# Side-chain substitutions in a nanobody against a CdiI immunity protein

The surface covered by the binder is partly helix and partly loop, with exposed histidines and aromatic rings among scattered charges. It belongs to a CdiI immunity protein domain-containing protein from Chloroflexota, of which the sequence shown may be a single domain. The binder is a nanobody of 126 residues. All structures and outcomes described here are computed, and none comes from an assay.

Target sequence: MSDERLRKQIADFFVRTGHAHHQAFLETDGADPDWPLWYADYMREELAKLLNAEFTRSELTYLLVRLDKERAFNAPGSYWPDYYAKQLLNWYL

Starting nanobody: EVQLQASGGGLVQAGGSLRLSCAASGRTISHYTMAWFRQAPGKEREFVTAINWDGGITSYTDSVKGRFTISRDNAKNTVYLEMNSLKPEDTAVYYCATKYAIPPGLSADPREYHYWGQGTQVTVSS

Structure prediction before any mutation:
Amino acid sequence: MSDERLRKQIADFFVRTGHAHHQAFLETDGADPDWPLWYADYMREELAKLLNAEFTRSELTYLLVRLDKERAFNAPGSYWPDYYAKQLLNWYL
Amino acid sequence: EVQLQASGGGLVQAGGSLRLSCAASGRTISHYTMAWFRQAPGKEREFVTAINWDGGITSYTDSVKGRFTISRDNAKNTVYLEMNSLKPEDTAVYYCATKYAIPPGLSADPREYHYWGQGTQVTVSS
């Protein structure tokens, strides 16, 4: 699978995760201070397969917190699913 | 879900001012990032400005800095765009939009915005 095709698959998975999270948190209009943990729990198995990697829910939670902070500093206003996908590929290629 | 209604557009001479409103219904916007985009005929939709949920952080495209001001009134469930020193190149349909609360932060990319208002036309004559 080409890196661009894989990046798109990962970015699309982040998009689906965002929709699923929003639906799960409608009572708070999508607000969730613990969203990196929720995302990690939702994504871990499939994301590990896509990246040919092994990480626990806790490790992935940490990576998501890092991605959020790095995006805010390095690429504010960027399209977050593309940013996350691109960075994960950089880390695991 | 949330419904957004943009209003306040019109015809104005260059150098003039307009105030756009984006009223939300269905859900409160007090947790949401809000943005204005615009689209001129034959051009792609472009980012104008965004404001985070409490108004503490704003972002503006360079061409409107110092002329446009975004604000919000969460008690009225409404976002505003004050447009001053209008130029003919500001002529466009203006759209308000909101994105999911998570991940947090502002965005200039229209793909992050999940709910969109109907546009309001702004026409600036020379």
């Amino acid at each position: 699978m080409s890196d661009e095709r894989l990046r798109k698959q990962i970015a699309d998975f982040f998009v689906r995760t965002g929709h699923a999270h929003h639906q799960a948190f409608l009572e708070t209009d999508g607000a969730d201070p613990d969203w990196p943990l929720w995302y990690a729990d939702y994504m871990r198995e499939e994301l590990a397969k896509l990246l040919n990697a092994e990480f626990t829910r806790s490790e992935l939670t940490y990576l998501l917190v890092r991605l959020d902070k790095e995006r805010a500093f390095n690429a504010p206003g960027s399209y977050w699913p593309d940013y996350y996908a691109k960075q994960l590929l950089n880390w695991y290629l | 879900e949330v419904q957004l209604q943009a209003s306040g557009g019109g015809l104005v001479q260059a150098g003039g001012s307009l105030r756009l409103s984006c009223a939300a219904s269905g859900r409160t916007i007090s947790h949401y990032t809000m943005a204005w985009f615009r689209q001129a005929p034959g051009k792609e939709r472009e980012f104008v400005t965004a404001i985070n949920w409490d108004g503490g952080i704003t972002s503006y495209t360079d061409s409107v800095k110092g002329r446009f001001t975004i604000s919000r009134d969460n008690a009225k469930n409404t976002v505003y765009l004050e447009m001053n020193s209008l130029k003919p190149e500001d002529t466009a349909v203006y759209y308000c939009a909101t994105k999911y609360a998570i991940p947090p932060g502002l965005s200039a990319d229209p793909r992050e915005y999940h709910y969109w208002g109907q546009g309001t036309q702004v026409t600036v004559s020379s």

Numbering is sequential along each chain and follows no antibody scheme. At the start, the binder's CDR1 lies against the target loop around Asp29. Its CDR3 stretches from target His19 and His22, across Trp35, to Arg71, Tyr79, Trp80 and Asp82. Each step alters the working design, meaning the best so far, and is compared with it.

## 1. P104I/S107A

In the binder's CDR3, Pro104 rests on target Trp35, while Ser107 grazes target Arg71, Gly77 and Ser78. Replacing both is predicted to weaken binding greatly. Ile104 leaves Trp35 and only brushes target Asp68, although binder Ala101 gains contact with target Gly30. Proline may both shape the loop and fit the indole ring, but its part cannot be separated from that of Ser107.

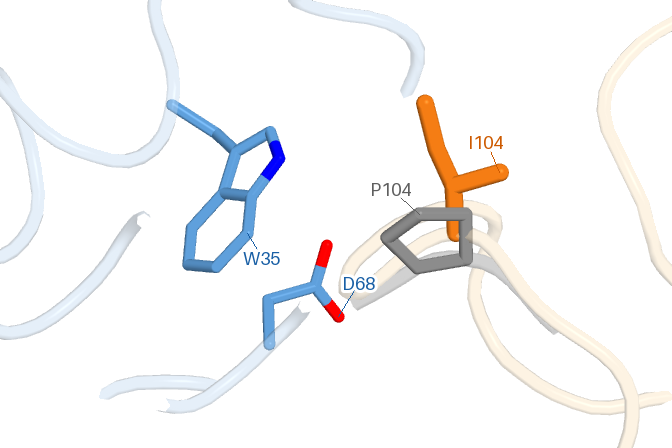
P104I beside target Trp35 and Asp68, with the old side chain gray, the new one orange and target residues blue. In every panel, a dashed line is a polar contact in that particular model; the text follows the consensus of the predictions, so the two can differ.

## 2. I102V/P103V/L106R/D109P

Within CDR3, Ile102 contacts target His21, Trp35 and Tyr39, and Pro103 contacts target Trp35 and Trp80. Leu106 skims target Arg71 and Gly77, and Asp109 lies against target Tyr79. The variant is far inferior by the score and cannot be placed reliably. Removing one proline and adding another could reshape the loop, though no single substitution can be blamed.

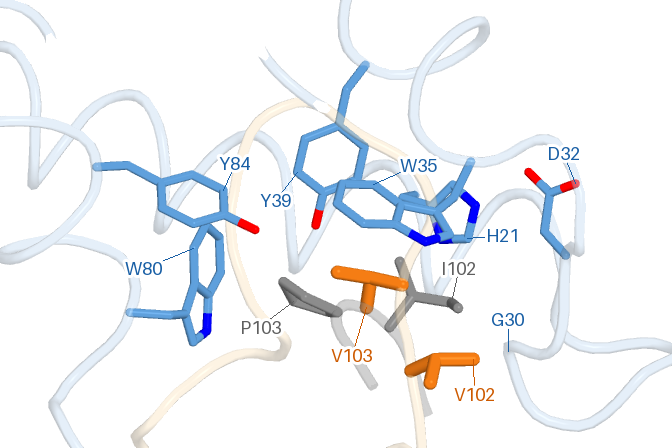
I102V and P103V, laid onto the earlier pose, near target His21, Trp35, Tyr39 and Trp80.

## 3. A108L

Ala108 in CDR3 forms a backbone-to-backbone hydrogen bond with target Gly77. Leucine here is predicted to strengthen binding, and this variant becomes the working design. The bond persists, as it needs no particular side chain, while binder His31 loses its bond to the backbone of target Thr28. These contacts do not explain the gain.

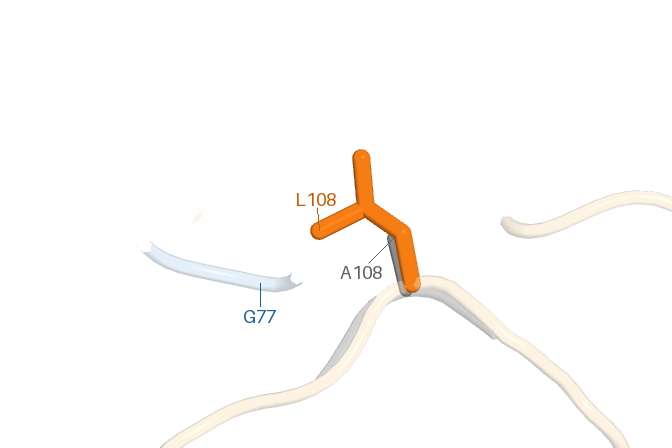
A108L next to target Gly77.

## 4. Y32H/P103V/L106Q/E112Q

Binder Tyr32, in CDR1, contacts target Asp29 and hydrogen-bonds to its backbone. Pro103 meets both target tryptophans at the site, and Leu106 is peripheral. Glu112 forms a salt bridge with target Arg71, leans on Tyr79 and Trp80, and bonds to the Trp80 backbone.

The modelled interface deteriorates sharply, leaving no dependable pose. Loss of the Pro103 ring or the Glu112 charge could each contribute.

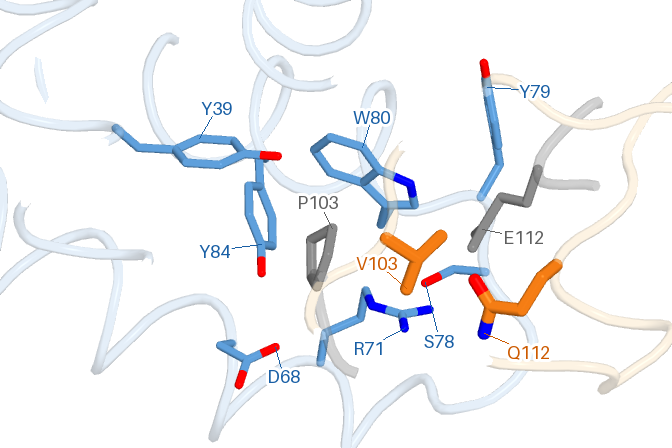
P103V and E112Q among target Arg71, Tyr79, Trp80 and Tyr84.

## 5. Y32F/Y100H/L106I/R111E

Alongside binder Tyr32, at target Asp29, and the lightly engaged Leu106, this step replaces two well-connected CDR3 residues. Tyr100 covers target Gly18, His19 and His22, hydrogen-bonding to His19. Arg111 lies on target Tyr79 and pairs with Asp82.

The set is predicted to impair binding severely, and its placement is uncertain. A glutamate facing target Asp82 would turn attraction into repulsion, which is one plausible cause among several.

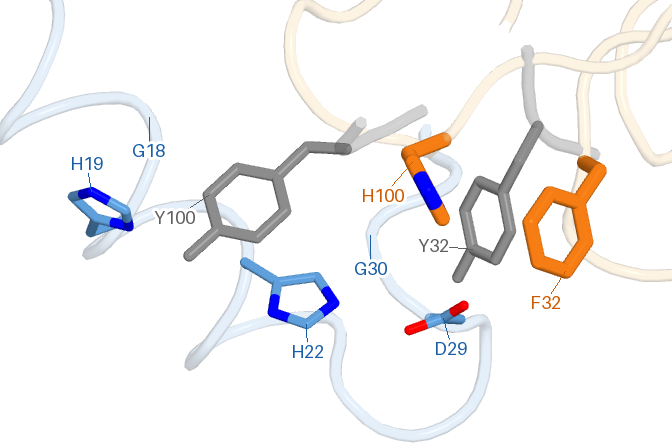
Y100H and Y32F near target Gly18, His19, His22 and Asp29.

## 6. Y115D

Tyr115, at the end of CDR3, hydrogen-bonds to target His22. Aspartate in its place is predicted to be harmful. It holds no lasting contact with the target, and binder Tyr32 takes up His22 while giving up its bond to the target Asp29 backbone. The short, charged side chain is probably a poor stand-in for a ring that can reach the histidine.

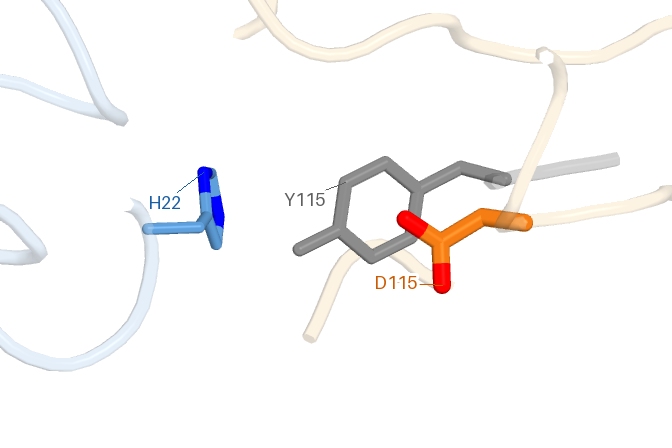
Y115D beside target His22.

## 7. T28H

The binder's Thr28, in CDR1, only grazes target Asp29. With histidine there, the design is far inferior by the score. His28 finds no stable partner, binder His31 settles against the target's Thr28, and binder Tyr32 loses its bond to the target Asp29 backbone. CDR1 may have shifted, but the contacts scarcely account for so large an effect.

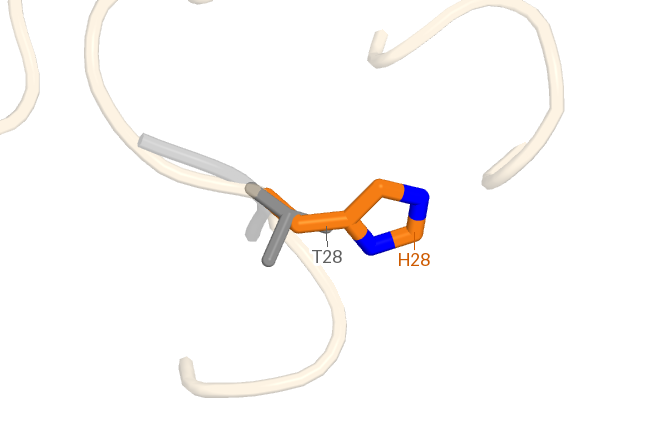
T28H, with the old binder laid onto the new pose and no target residue close enough to be drawn.

## 8. Y32F/Y100F

These substitutions remove the hydroxyls of binder Tyr32, which bonds to the target Asp29 backbone, and Tyr100, which bonds to target His19. A large weakening of binding is predicted. Both bonds vanish: Phe32 hardly reaches Asp29, and Phe100 moves to target His22, Phe25 and Gly30. The hydroxyl at 100 may hold its ring in place, although this pair does not isolate that effect.

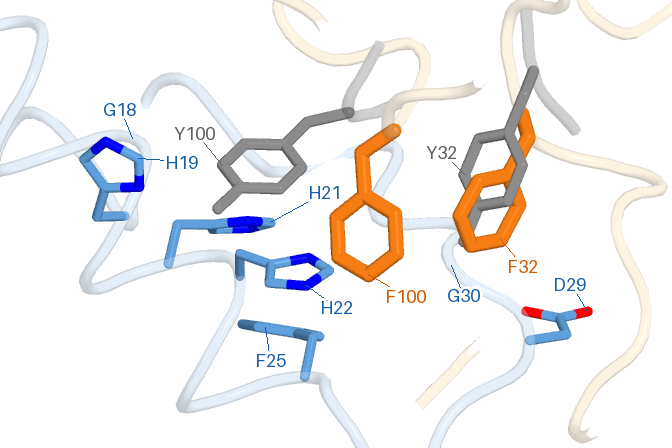
Y100F and Y32F with target His19, His22, Phe25, Asp29 and Gly30.

## 9. Y100T

Here binder Tyr100 alone is replaced, at its seat on target Gly18, His19 and His22. The modelled interface deteriorates drastically, and no reliable pose remains. Threonine has a hydroxyl but lacks the ring and the reach. Taken with the histidine and phenylalanine variants, this suggests that the site needs a broad aromatic face with a hydrogen-bonding tip.

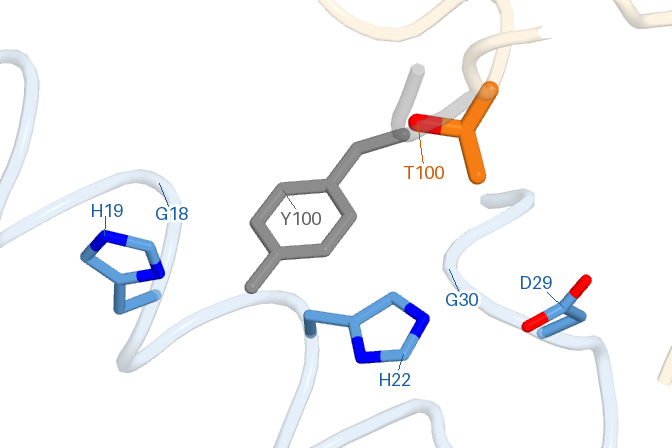
Y100T near target Gly18, His19 and His22.

## 10. P103M/S107F

Binder Pro103 sits against target Trp35 and Trp80, and Ser107 lies at the fringe of target Arg71, Gly77 and Ser78. Enlarging both is predicted to be very harmful, and the complex cannot be modelled with confidence. Methionine lacks the backbone restraint of proline, while phenylalanine may crowd the space that serine occupied.

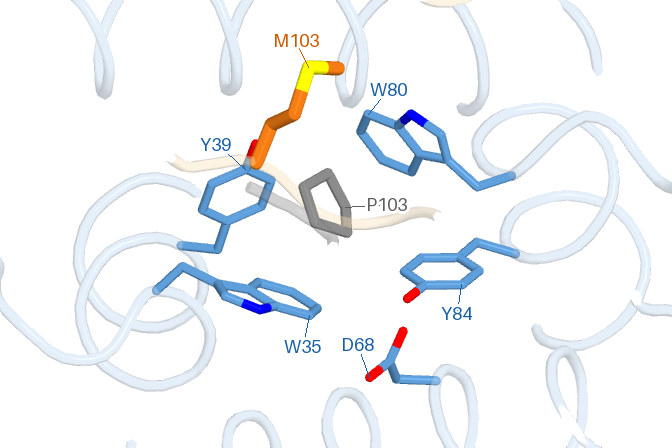
P103M among target Trp35, Tyr39, Trp80 and Tyr84.

## 11. D109P/R111Y

Binder Asp109 and Arg111 both rest on target Tyr79, and the arginine also pairs with target Asp82. Substituting them together is predicted to impair binding greatly. The variant has no trustworthy pose. Tyrosine cannot supply the salt bridge, and proline may strain this turn of CDR3.

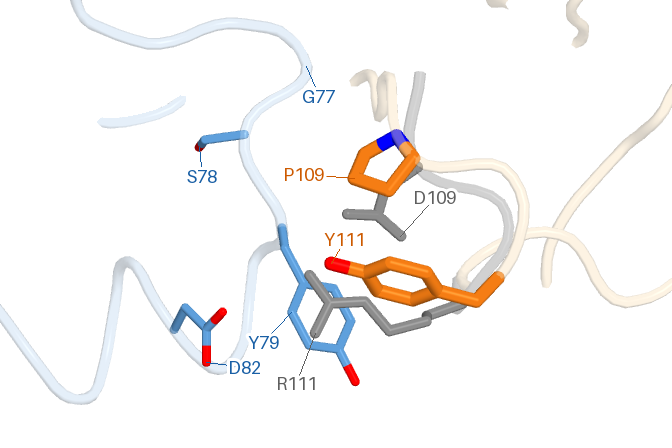
R111Y and D109P beside target Ser78, Tyr79 and Asp82.

## 12. R111F/E112L

Hydrophobic residues replace binder Arg111 and Glu112, which flank target Tyr79 and form salt bridges with target Asp82 and Arg71, respectively. The result is much inferior by the score, with no settled position on the target. Despite its aromatic rings, this patch appears to need polar partners.

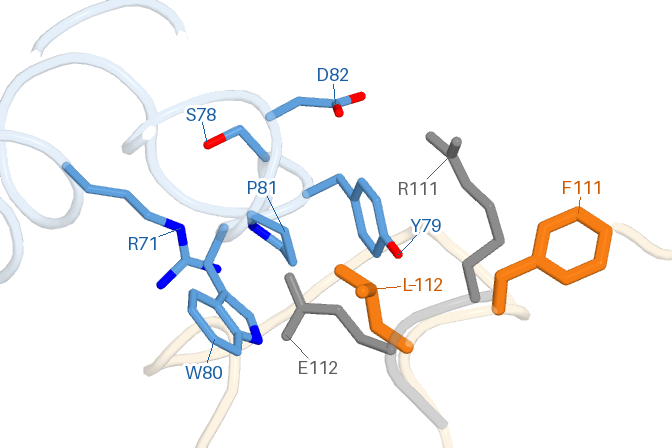
E112L and R111F, laid onto the earlier pose, near target Arg71, Tyr79, Trp80 and Asp82.

## 13. E112D/Y115F

Binder Glu112, engaged with target Arg71, Tyr79 and Trp80, is shortened, and Tyr115 loses the hydroxyl facing target His22. The modelled interface improves, and both substitutions enter the working design.

Asp112 stays on Tyr79 and hydrogen-bonds to Trp80 without the Arg71 salt bridge, while Phe115 just brushes His22. Neither that bridge nor the bond to His22 is therefore essential. The shorter acid may fit Trp80 better, but the credit cannot be divided.

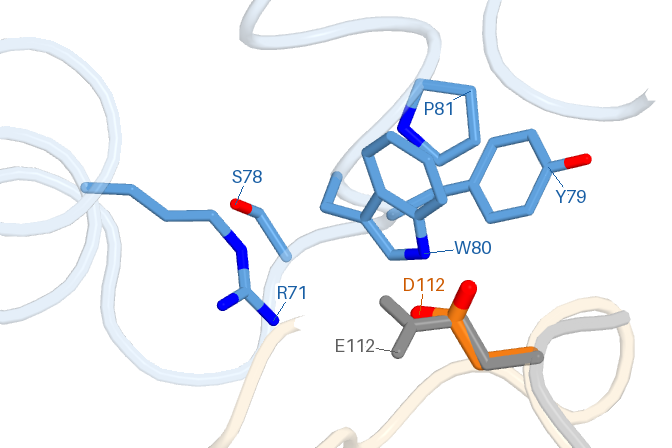
E112D with target Arg71, Tyr79 and Trp80.

## 14. L108Y/D109L

Binder Leu108 now lies against target Gly77 as well as bonding to its backbone, and Asp109 contacts target Tyr79. Changing the pair is predicted to weaken binding substantially. Tyr108 spreads over target Pro76 and Gly77 but loses the backbone bond, and Leu109 remains on Tyr79. The added hydrophobic surface apparently fails to compensate for the lost bond or the lost acid.

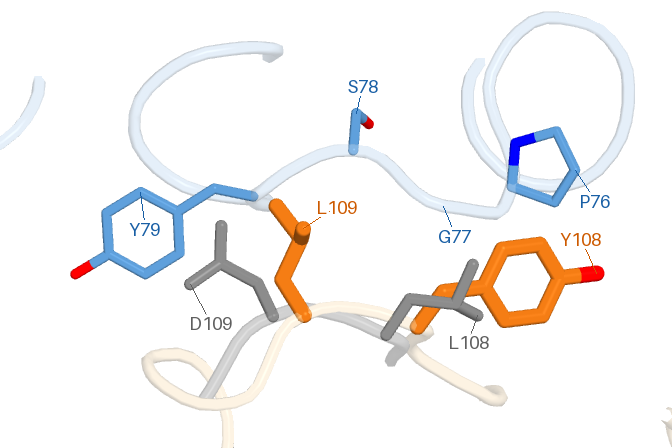
L108Y and D109L along target Pro76, Gly77, Ser78 and Tyr79.

## 15. R27Y/I102M/D112L/H114Y

Binder Arg27, in CDR1, now only skims target His22 and Asp29, and His114 skims target His19. Ile102 contacts target His21, Trp35 and Tyr39, while Asp112 lies on target Tyr79 and bonds to Trp80. The combination is predicted to be highly harmful and yields no credible pose. Leucine at 112, also present in step 12, cannot form a side-chain hydrogen bond, but the other substitutions may share the blame.

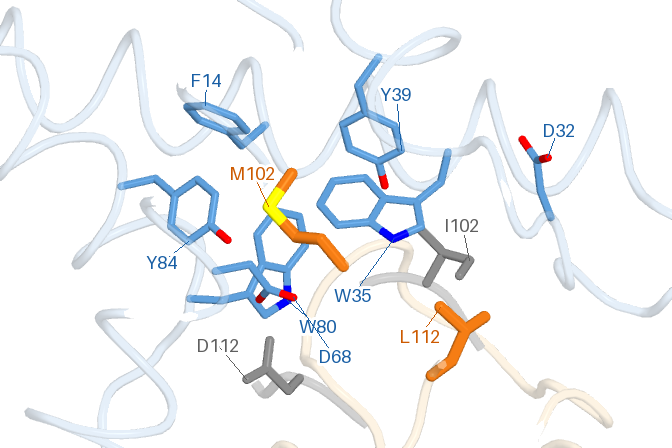
I102M and D112L near target Trp35, Tyr39, Trp80 and Tyr84.

## 16. Y100H/L106I/S107R/R111N

Binder Tyr100 holds target His19 and His22, and Arg111 holds target Tyr79 and Asp82. Between them, the Leu106 backbone now bonds to target Arg71, which Ser107 grazes. By the score, this variant is far inferior, and its pose is unresolved. It may suffer from losing anchors on both sides of the site, or from bringing a new arginine close to Arg71.

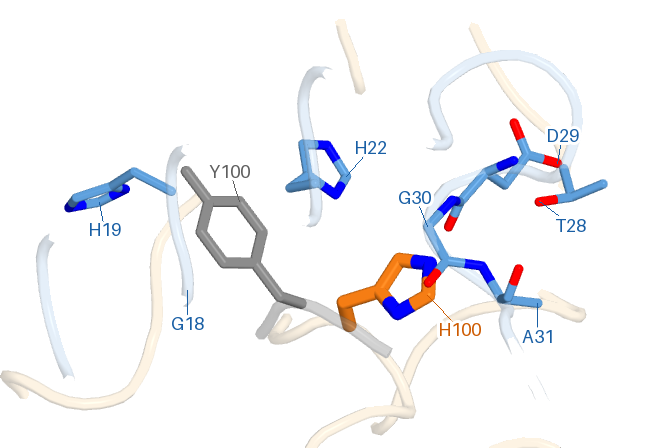
Y100H, laid onto the earlier pose, beside target Gly18, His19 and His22.

## 17. I102Y/R111I

Binder Ile102 nestles against target His21, Trp35 and Tyr39, and Arg111 bridges to target Asp82 across Tyr79. The two substitutions are predicted to impair binding markedly. Tyr102 extends to target Ala31 and Asp32, and its backbone bonds to Tyr39. Ile111 keeps Tyr79 but loses the salt bridge. That loss may outweigh the broader contact, or the tyrosine may simply be too bulky.

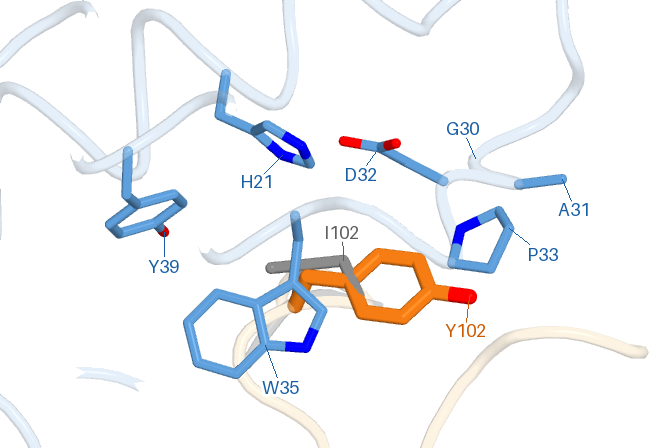
I102Y among target His21, Ala31, Asp32, Trp35 and Tyr39.

## 18. R27Y/Y32P/I102V/L108H

In CDR1, Arg27 skims target His22 and Asp29, and Tyr32 bonds to the target Asp29 backbone. In CDR3, Ile102 contacts target His21, Trp35 and Tyr39, and Leu108 holds target Gly77. Together these substitutions are predicted to improve binding, and all are carried forward.

Pro32 has no steady contact, but Tyr27 lies against target Asp29, and the backbones of binder Thr28 and Ile29 now bond to that residue. Val102 retains His21 and Trp35, and His108 preserves both interactions with Gly77. A rearranged CDR1 is a plausible source of the gain, though no substitution is isolated. Tyr27 and Val102 evidently suit this context, despite appearing in inferior combinations earlier.

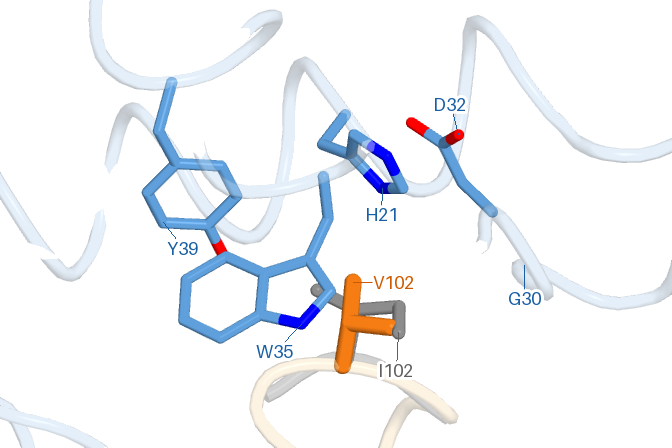
I102V near target His21, Trp35 and Tyr39.

## 19. I29R

Binder Ile29, in CDR1, rests on the target's Thr28 and bonds through its backbone to target Asp29. Arginine is predicted to weaken binding greatly, and no convincing pose is found. Although the target loop is acidic, a long, charged side chain probably disturbs the close fit that positions the CDR1 backbone.

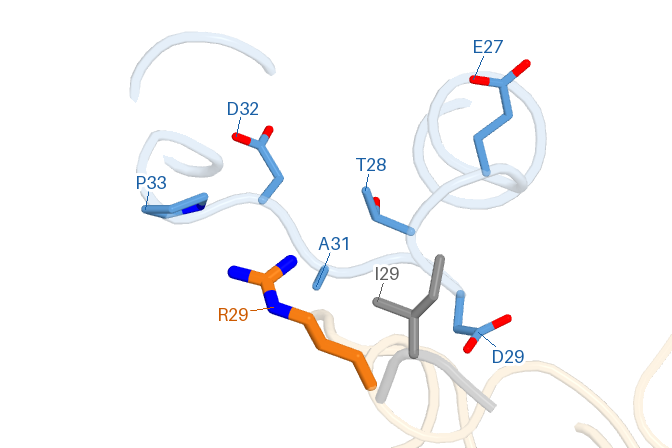
I29R, laid onto the earlier pose, by target Glu27, Thr28, Asp29 and Asp32.

## The final design

The best design is that of step 18, which differs from the start by R27Y/Y32P/I102V/A108H/E112D/Y115F. It is far superior to the start by the score, and its interface is predicted with confidence.

Final nanobody: EVQLQASGGGLVQAGGSLRLSCAASGYTISHPTMAWFRQAPGKEREFVTAINWDGGITSYTDSVKGRFTISRDNAKNTVYLEMNSLKPEDTAVYYCATKYAVPPGLSHDPRDYHFWGQGTQVTVSS

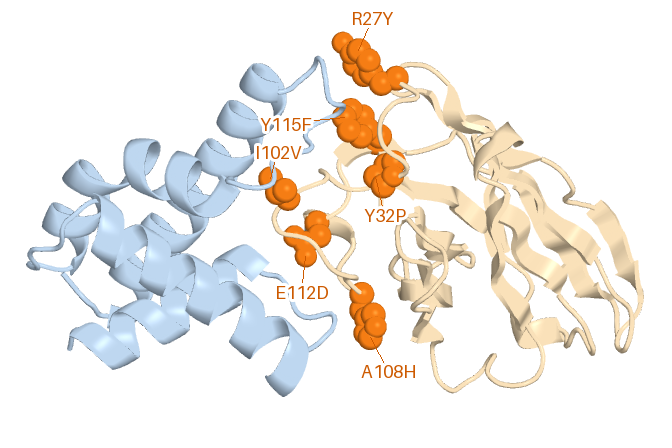
The final complex, with the target pale blue, the binder pale orange and side chains that differ from the start as orange spheres.

## What the predictions favor against this target

CDR3 carries most of the interface. The clearest preference is for tyrosine at 100, covering target Gly18, His19 and His22 and bonding to His19. Beyond it, the predictions favor a compact, branched hydrophobic residue at 102 and prolines at 103 and 104 against target Trp35, with Pro103 also meeting Trp80 and Tyr84. The prolines were changed only in combinations, so their individual weight is uncertain.

Around target Tyr79, the favored arrangement is aspartate at 109, arginine at 111 facing target Asp82, and an acid at 112 bonding to target Trp80. This evidence also comes from combined substitutions. Position 108 accepts leucine or histidine, both of which keep the backbone bond to target Gly77, and position 115 does better with an aromatic ring than with aspartate.

In CDR1, the predictions favor backbone hydrogen bonds from residues 28 to 30 to target Asp29, seen with Tyr27 and Pro32 in place. They disfavor histidine at 28 and arginine at 29. More broadly, they argue against replacing Tyr100, disturbing the CDR3 prolines, or trading the charges around target Tyr79 for hydrophobic bulk.